# Side-chain replacements in a minibinder against MgrA

The target was the HTH-type transcriptional regulator MgrA from Helicobacter.

Target sequence: MSYKKIKEIDEQSLKNYRFTRLFGMTARHIENYIYKLLQPYGLGFEQTGMLFLLPCRKDLQLNDIVKESLKDKTTISRAISSLEKKGFITKTHSHRDKRIVYINITQEGKDKLQELTDSTIFSEAESIFTNALTTEEQEIFKQCLTKILKGML

Starting binder sequence: DRPLSPELTEKLIRPLGLLAFFYPTGDLDIEQSLEKIIKITEEFKKTGKTSLSAFIKFIREKGKDLNPMVVEMAENAAEFLVDQAEAQ

Predicted complex (target, then binder):
Amino acid sequence: MSYKKIKEIDEQSLKNYRFTRLFGMTARHIENYIYKLLQPYGLGFEQTGMLFLLPCRKDLQLNDIVKESLKDKTTISRAISSLEKKGFITKTHSHRDKRIVYINITQEGKDKLQELTDSTIFSEAESIFTNALTTEEQEIFKQCLTKILKGML
Amino acid sequence: DRPLSPELTEKLIRPLGLLAFFYPTGDLDIEQSLEKIIKITEEFKKTGKTSLSAFIKFIREKGKDLNPMVVEMAENAAEFLVDQAEAQ
Repeated sequence: MSYKKIKEIDEQSLKNYRFTRLFGMTARHIENYIYKLLQPYGLGFEQTGMLFLLPCRKDLQLNDIVKESLKDKTTISRAISSLEKKGFITKTHSHRDKRIVYINITQEGKDKLQELTDSTIFSEAESIFTNALTTEEQEIFKQCLTKILKGML
Repeated sequence: DRPLSPELTEKLIRPLGLLAFFYPTGDLDIEQSLEKIIKITEEFKKTGKTSLSAFIKFIREKGKDLNPMVVEMAENAAEFLVDQAEAQ
């Protein structure tokens, strides 16, 4: 039997990965790390985004969120329903046009949002980059990301 | 006059750094306006001013060429943070 499961990968092995594989692996691990930071608060990415959005937008409609988001309508609707079930938001239908659904934050939702803004989540997420990269490396990385992103827009 | 401390201003800026994970948009005008709001808010902190009304005036002037919905969002976010601080 020649197979042994590895539990660690050294830096030199990672440097030899194909570019798209290394990037995809890195992106997934970053996303998972941030997702785990949210777990004690009982929130996913979409739910968290909506809690931050709601105090900023007056008369926010469900259709506004769907139009703006890269996420599909089903994903948005599930996040809204979950927030409503948790008591963090309410949905109201327009009397004039029942297809219009307004989304409002509750006091319990505001309290949860305050808990998030007082947390270490954002500094911990930023530390992924600042702990791994020097200032110069961060600037070079930003330049690379900019070239790639601009080619896709 | 309602105070907007540098600490409250930081609470406006900090979540925007992760917004792409939480609320990614497909609208380049919104994305660029959000980034410019971050820069404008950082600039406001450097003025040493600490009032909500001064911030709203500053963001309206510096952001007059931005997406007006995003400028309104920044105003509303600042008002929300001040409201929460006052409700202690």

All structures and all effects on binding were computed from models of the complex, not measured.

## The loop after helix 1 and the middle of helix 4

The first trial introduced P24G into the loop following binder helix 1. The proline had rested against target L70 and K71, sharing a backbone hydrogen bond with L70. Predicted affinity decreased, and the starting design remained the parent sequence. Glycine only grazed L70, and contacts along helix 1 were rearranged. The proline ring probably supplied both packing surface and a restraint on the loop's shape.

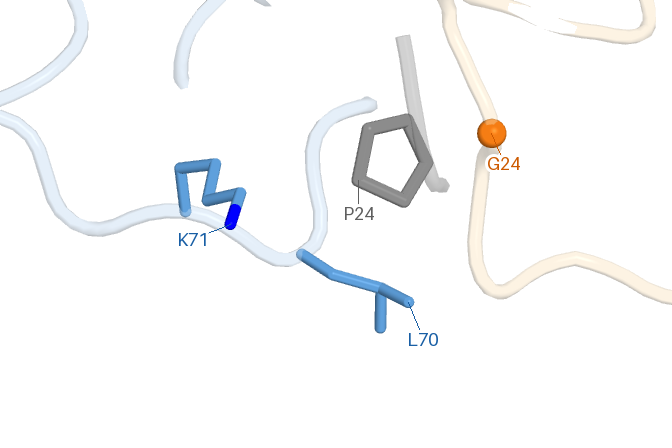
P24G beside target L70 and K71, with the old side chain in gray, the new one in orange and target residues in blue. These views use one predicted model apiece and draw its polar contacts as dashes; the text counts only contacts that most of the models share.

Y23F removed the hydroxyl from the adjacent loop residue, which had packed against target L53 and I65 and hydrogen-bonded to E68. Predicted binding was essentially unchanged, and tyrosine was retained. Phenylalanine lost the hydrogen bond and the L53 contact, but kept I65 and reached target M50, S69 and I76. The hydroxyl appeared dispensable when the ring could find other packing.

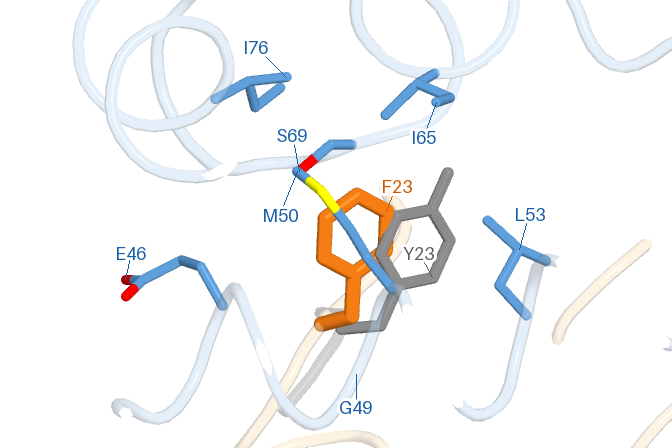
Y23F among target M50, L53, I65, S69 and I76.

In binder helix 4, M73I replaced a methionine lying against target C56 and R57. The variant came out behind in the prediction and was dropped. Isoleucine touched the same residues. Elsewhere, binder Y23 gained a hydrogen bond to the target I65 backbone, while binder F21 and P24 lost contact with target I30 and K71, respectively. These contacts did not clearly explain the result, although a β-branched side chain may suit this helical site less well than flexible methionine.

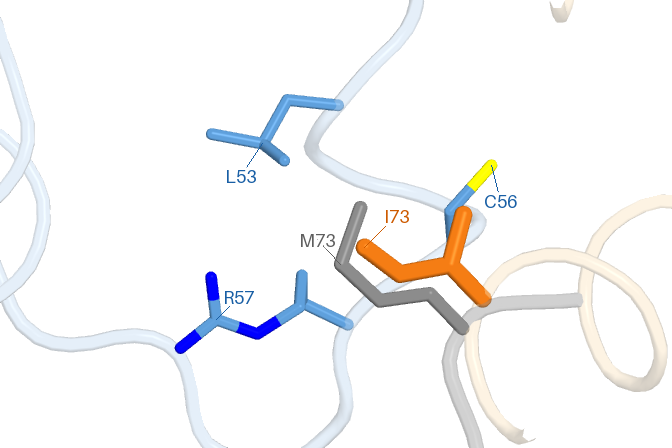
M73I next to target L53, C56 and R57.

## Helices 1 and 4

G17K placed a lysine in binder helix 1, at a glycine with no persistent target contact. Predicted affinity increased, and the replacement entered the parent sequence. The lysine made no stable contact either, but the binder shifted on the target. Binder R14 gained hydrogen bonds to the backbone of target T117 and S119, and binder P15 met T117. Both left target F122, and binder K11 lost its salt bridge to target D118. The benefit was probably indirect, arising from the new pose or from lysine's greater preference for a helix.

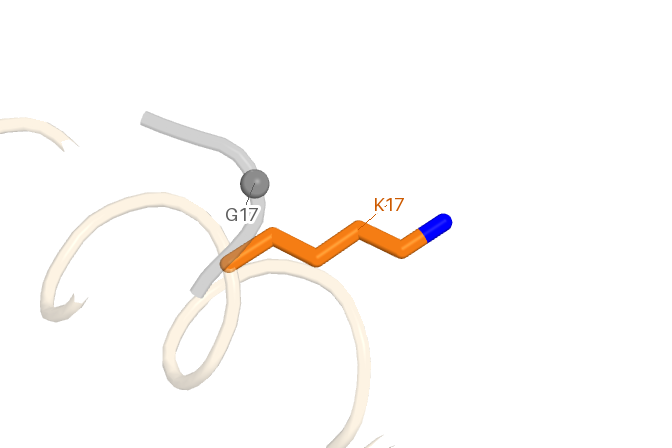
G17K with the old binder superimposed on the new pose and no target residue near enough to be drawn.

F80Y added a hydroxyl to a ring on binder helix 4 that contacted target P55 and K110. The predicted effect was neutral, so F80 stayed. Tyrosine kept the same partners, and binder M69 gained contact with target R57. The hydroxyl found no hydrogen-bonding partner on the target, which may be why it added nothing.

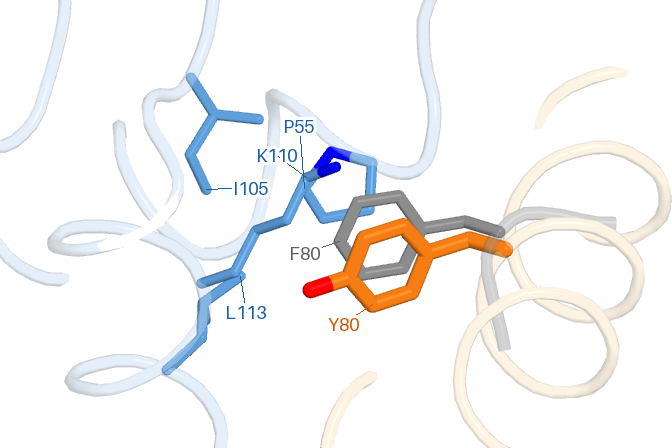
F80Y near target P55, I105, K110 and L113.

## The loop along target residues 65 to 70

Y23G deleted the binder side chain that now packed against target G49, L53 and I65 and hydrogen-bonded to E68. The modelled interface deteriorated, and the replacement was discarded. Glycine retained only a marginal contact with G49, and a new hydrogen bond from the binder P24 backbone to target S69 did not compensate. Given the tolerance for phenylalanine, the ring seemed to be the important part of Y23, though glycine may also have loosened the loop.

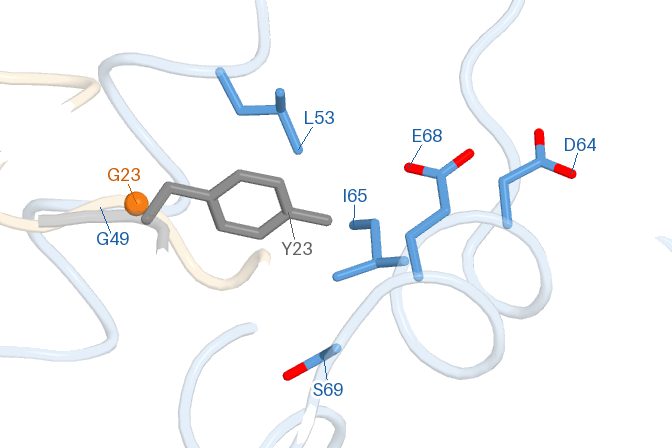
Y23G surrounded by target G49, L53, I65, E68 and S69.

Further along the loop, G26K replaced a glycine that only brushed target E68 and L70 in the shifted pose. Predicted binding was improved, and G17K/G26K became the parent sequence. K26 lay against target S69 and L70 and formed a backbone hydrogen bond with E68. Binder P24 recovered its packing and backbone bond with L70, and binder L28 again touched target L153. A residue less flexible than glycine may have steadied the loop for pairing with the target's backbone.

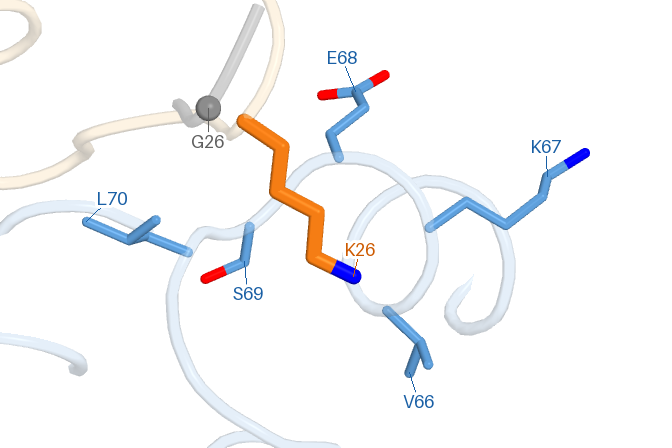
G26K alongside target V66 through L70.

## The surface around target P55 and C56

In binder helix 1, P15F replaced a proline that touched target F52 and T117. This variant came out ahead in the prediction, making P15F/G17K/G26K the parent sequence. Phenylalanine kept both partners and extended to target P55 and C56. On helix 4, binder F80 and Q84 gained contact with target L113 and Q114, respectively, while binder N76 and E79 lost their interactions with target K58. The larger ring probably covered this mostly nonpolar patch more fully, and removing a proline may also have regularized the helix.

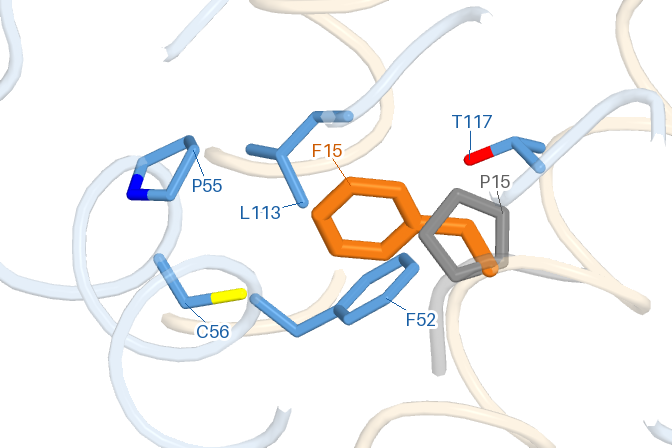
P15F facing target F52, P55, C56, L113 and T117.

N76W enlarged a helix 4 residue that had packed against target C56 and hydrogen-bonded to its backbone. The predicted effect was negative, and asparagine was kept. Tryptophan bonded to the target P55 backbone instead and touched P55, C56 and L113. Although some contacts formed elsewhere, binder F15 lost P55, and binder Y23 lost target G49 and I65. The bulky indole may have competed with F15 and disturbed the seating of the loop, outweighing its own added packing.

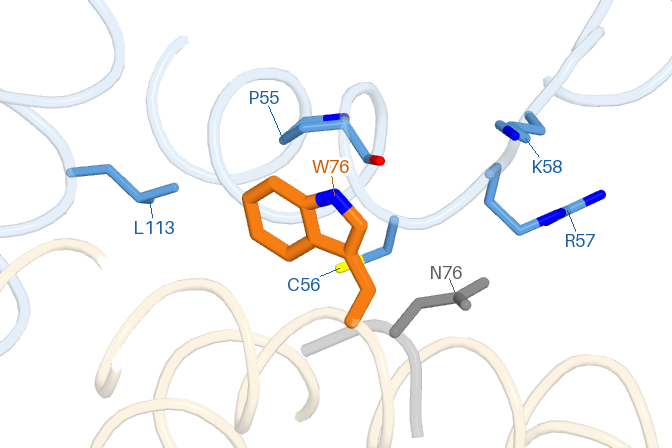
N76W beside target P55, C56, R57, K58 and L113.

## The end of helix 1 and the adjoining loop

F21I exchanged a helix 1 ring that contacted target I34 for a branched aliphatic side chain. Predicted affinity stayed about level, and the parent sequence was retained. Isoleucine packed against target F122 instead, while binder F15 reached target L113 and binder K26 added packing on target E68. One hydrophobic contact seemed to substitute for another.

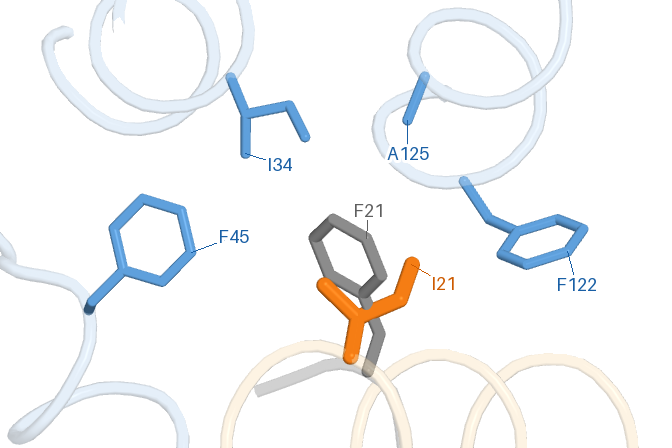
F21I among target I34, F45, F122 and A125.

K26S shortened the loop lysine, which had touched target L70 and paired through its backbone with E68. The variant drew level with the parent sequence in the prediction and was not adopted. Serine preserved the pairing and added a side-chain hydrogen bond to the E68 backbone, while binder P24 lost its backbone bond to L70. The earlier gain at position 26 therefore probably owed more to replacing glycine than to lysine's charge or length.

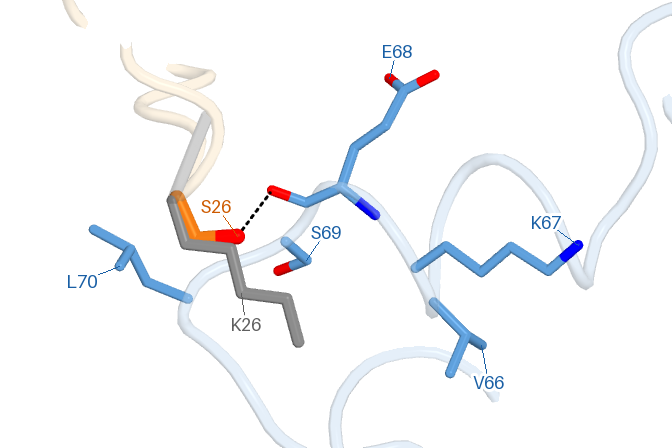
K26S next to target K67, E68, S69 and L70.

## Helix 4 opposite target R57 and K110

M69Q put a polar amide in place of a binder methionine that rested on target R57. Predicted binding was unchanged, and methionine remained. Glutamine made only glancing contact with R57, suggesting that this packing had contributed little.

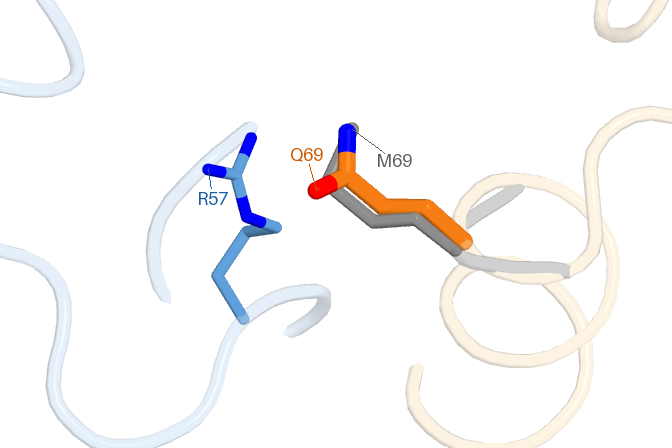
M69Q opposite target R57.

F80E introduced a negative charge where the binder ring had contacted target P55, K110 and L113. The modelled interface neither improved nor deteriorated, and F80 was again kept. Glutamate still touched P55 and K110 and formed a salt bridge with the latter, but it lost L113, and binder Q84 parted from target Q114. The charge pair may have offset the lost packing.

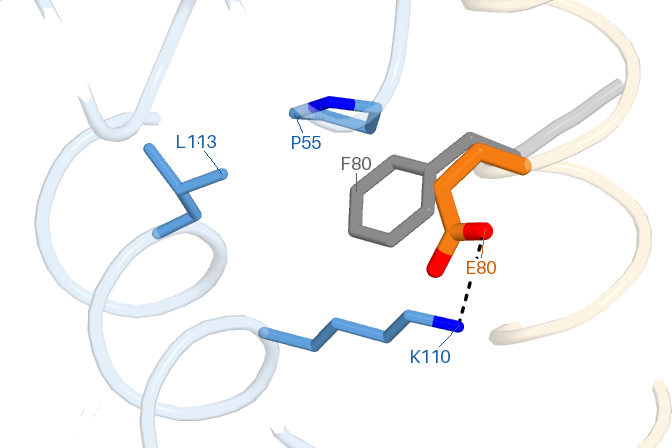
F80E with target P55, K110 and L113.

## Helix 1 and its flanking loops

F21Q returned to the binder ring lying against target I34, this time with a polar replacement. No appreciable change in predicted affinity followed, and the parent sequence stood. Glutamine scarcely reached I34, and binder Y23 lost its packing against target E68. Together with F21I, this suggested that hydrophobic contact at position 21 was not essential.

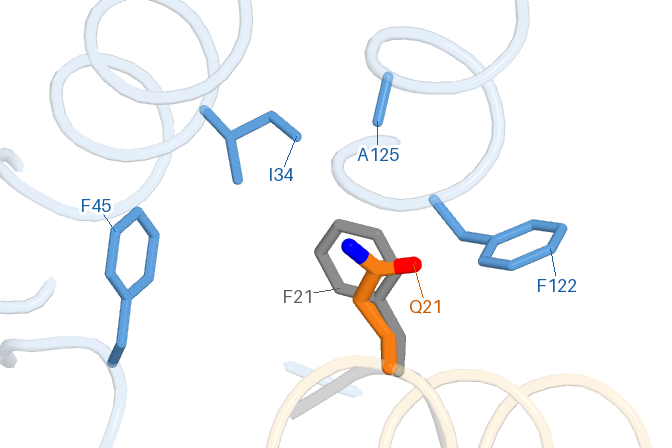
F21Q near target I34, F45, F122 and A125.

T25V swapped a hydroxyl for a methyl group on a loop residue that leaned against target E68. The predicted effect was neutral, and threonine was retained. Valine kept the contact, while binder K26 gained target S69 and binder Y23 lost its packing on E68. The similar shapes of threonine and valine probably mattered more than their polarity.

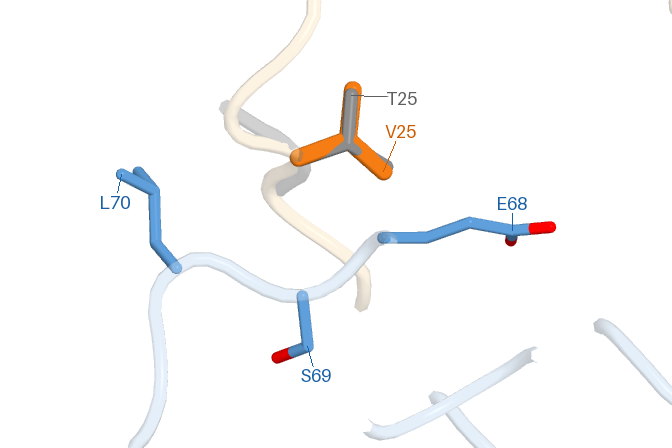
T25V beside target E68, S69 and L70.

P3K altered a proline in the binder's N-terminal loop that had no lasting contact with the target. Predicted binding remained about the same, and the replacement was not carried forward. Lysine also made no consistent contact, as expected for a position outside the interface.

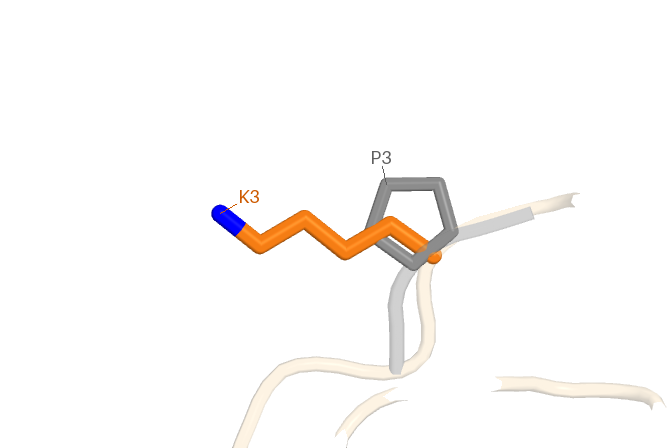
P3K, with no target residue close enough to be shown.

## The assembled interface

The best design was P15F/G17K/G26K, which came out far ahead of the starting binder in the prediction. Its interface was modelled with confidence. In this complex, binder K17 lay against target F122, and binder K11 and R14 both formed salt bridges with target D118.

Final binder sequence: DRPLSPELTEKLIRFLKLLAFFYPTKDLDIEQSLEKIIKITEEFKKTGKTSLSAFIKFIREKGKDLNPMVVEMAENAAEFLVDQAEAQ

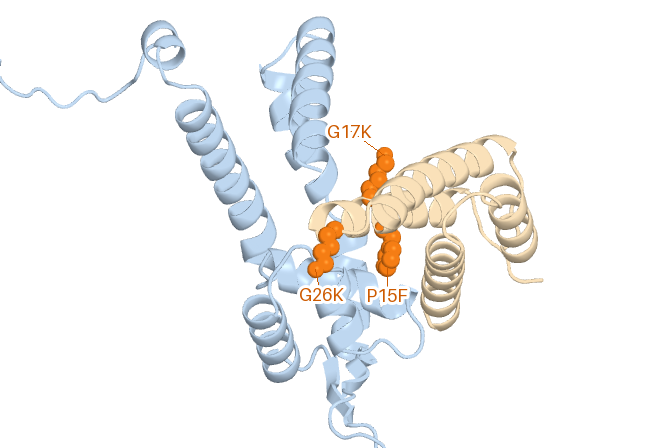
The whole final complex, with the target in pale blue, the binder in pale orange and the side chains introduced by P15F/G17K/G26K as orange spheres.

The predictions favored a binder whose helix 1 presented a broad hydrophobic face, with phenylalanine rather than proline at position 15 covering target F52, P55, C56 and T117. Binder L18, L19 and F22 extended this face over target residues including I34, F45, F52, L53 and I121, although they were not varied, nor were the basic residues facing target D118. Lysine was preferred to glycine at binder position 17.

In the binder loop, the predictions favored an aromatic ring at 23, proline at 24, and lysine or serine at 26, where the backbone paired with target E68. Glycine was disfavored at each of these positions. On helix 4, binder M73 and N76 suited the surface around target C56, and the changes to avoid were β-branched isoleucine at 73 and bulky tryptophan at 76. Binder position 80 accepted either an aromatic ring or a glutamate paired with target K110, while positions 3, 21, 25 and 69 tolerated the replacements tried without predicted gain.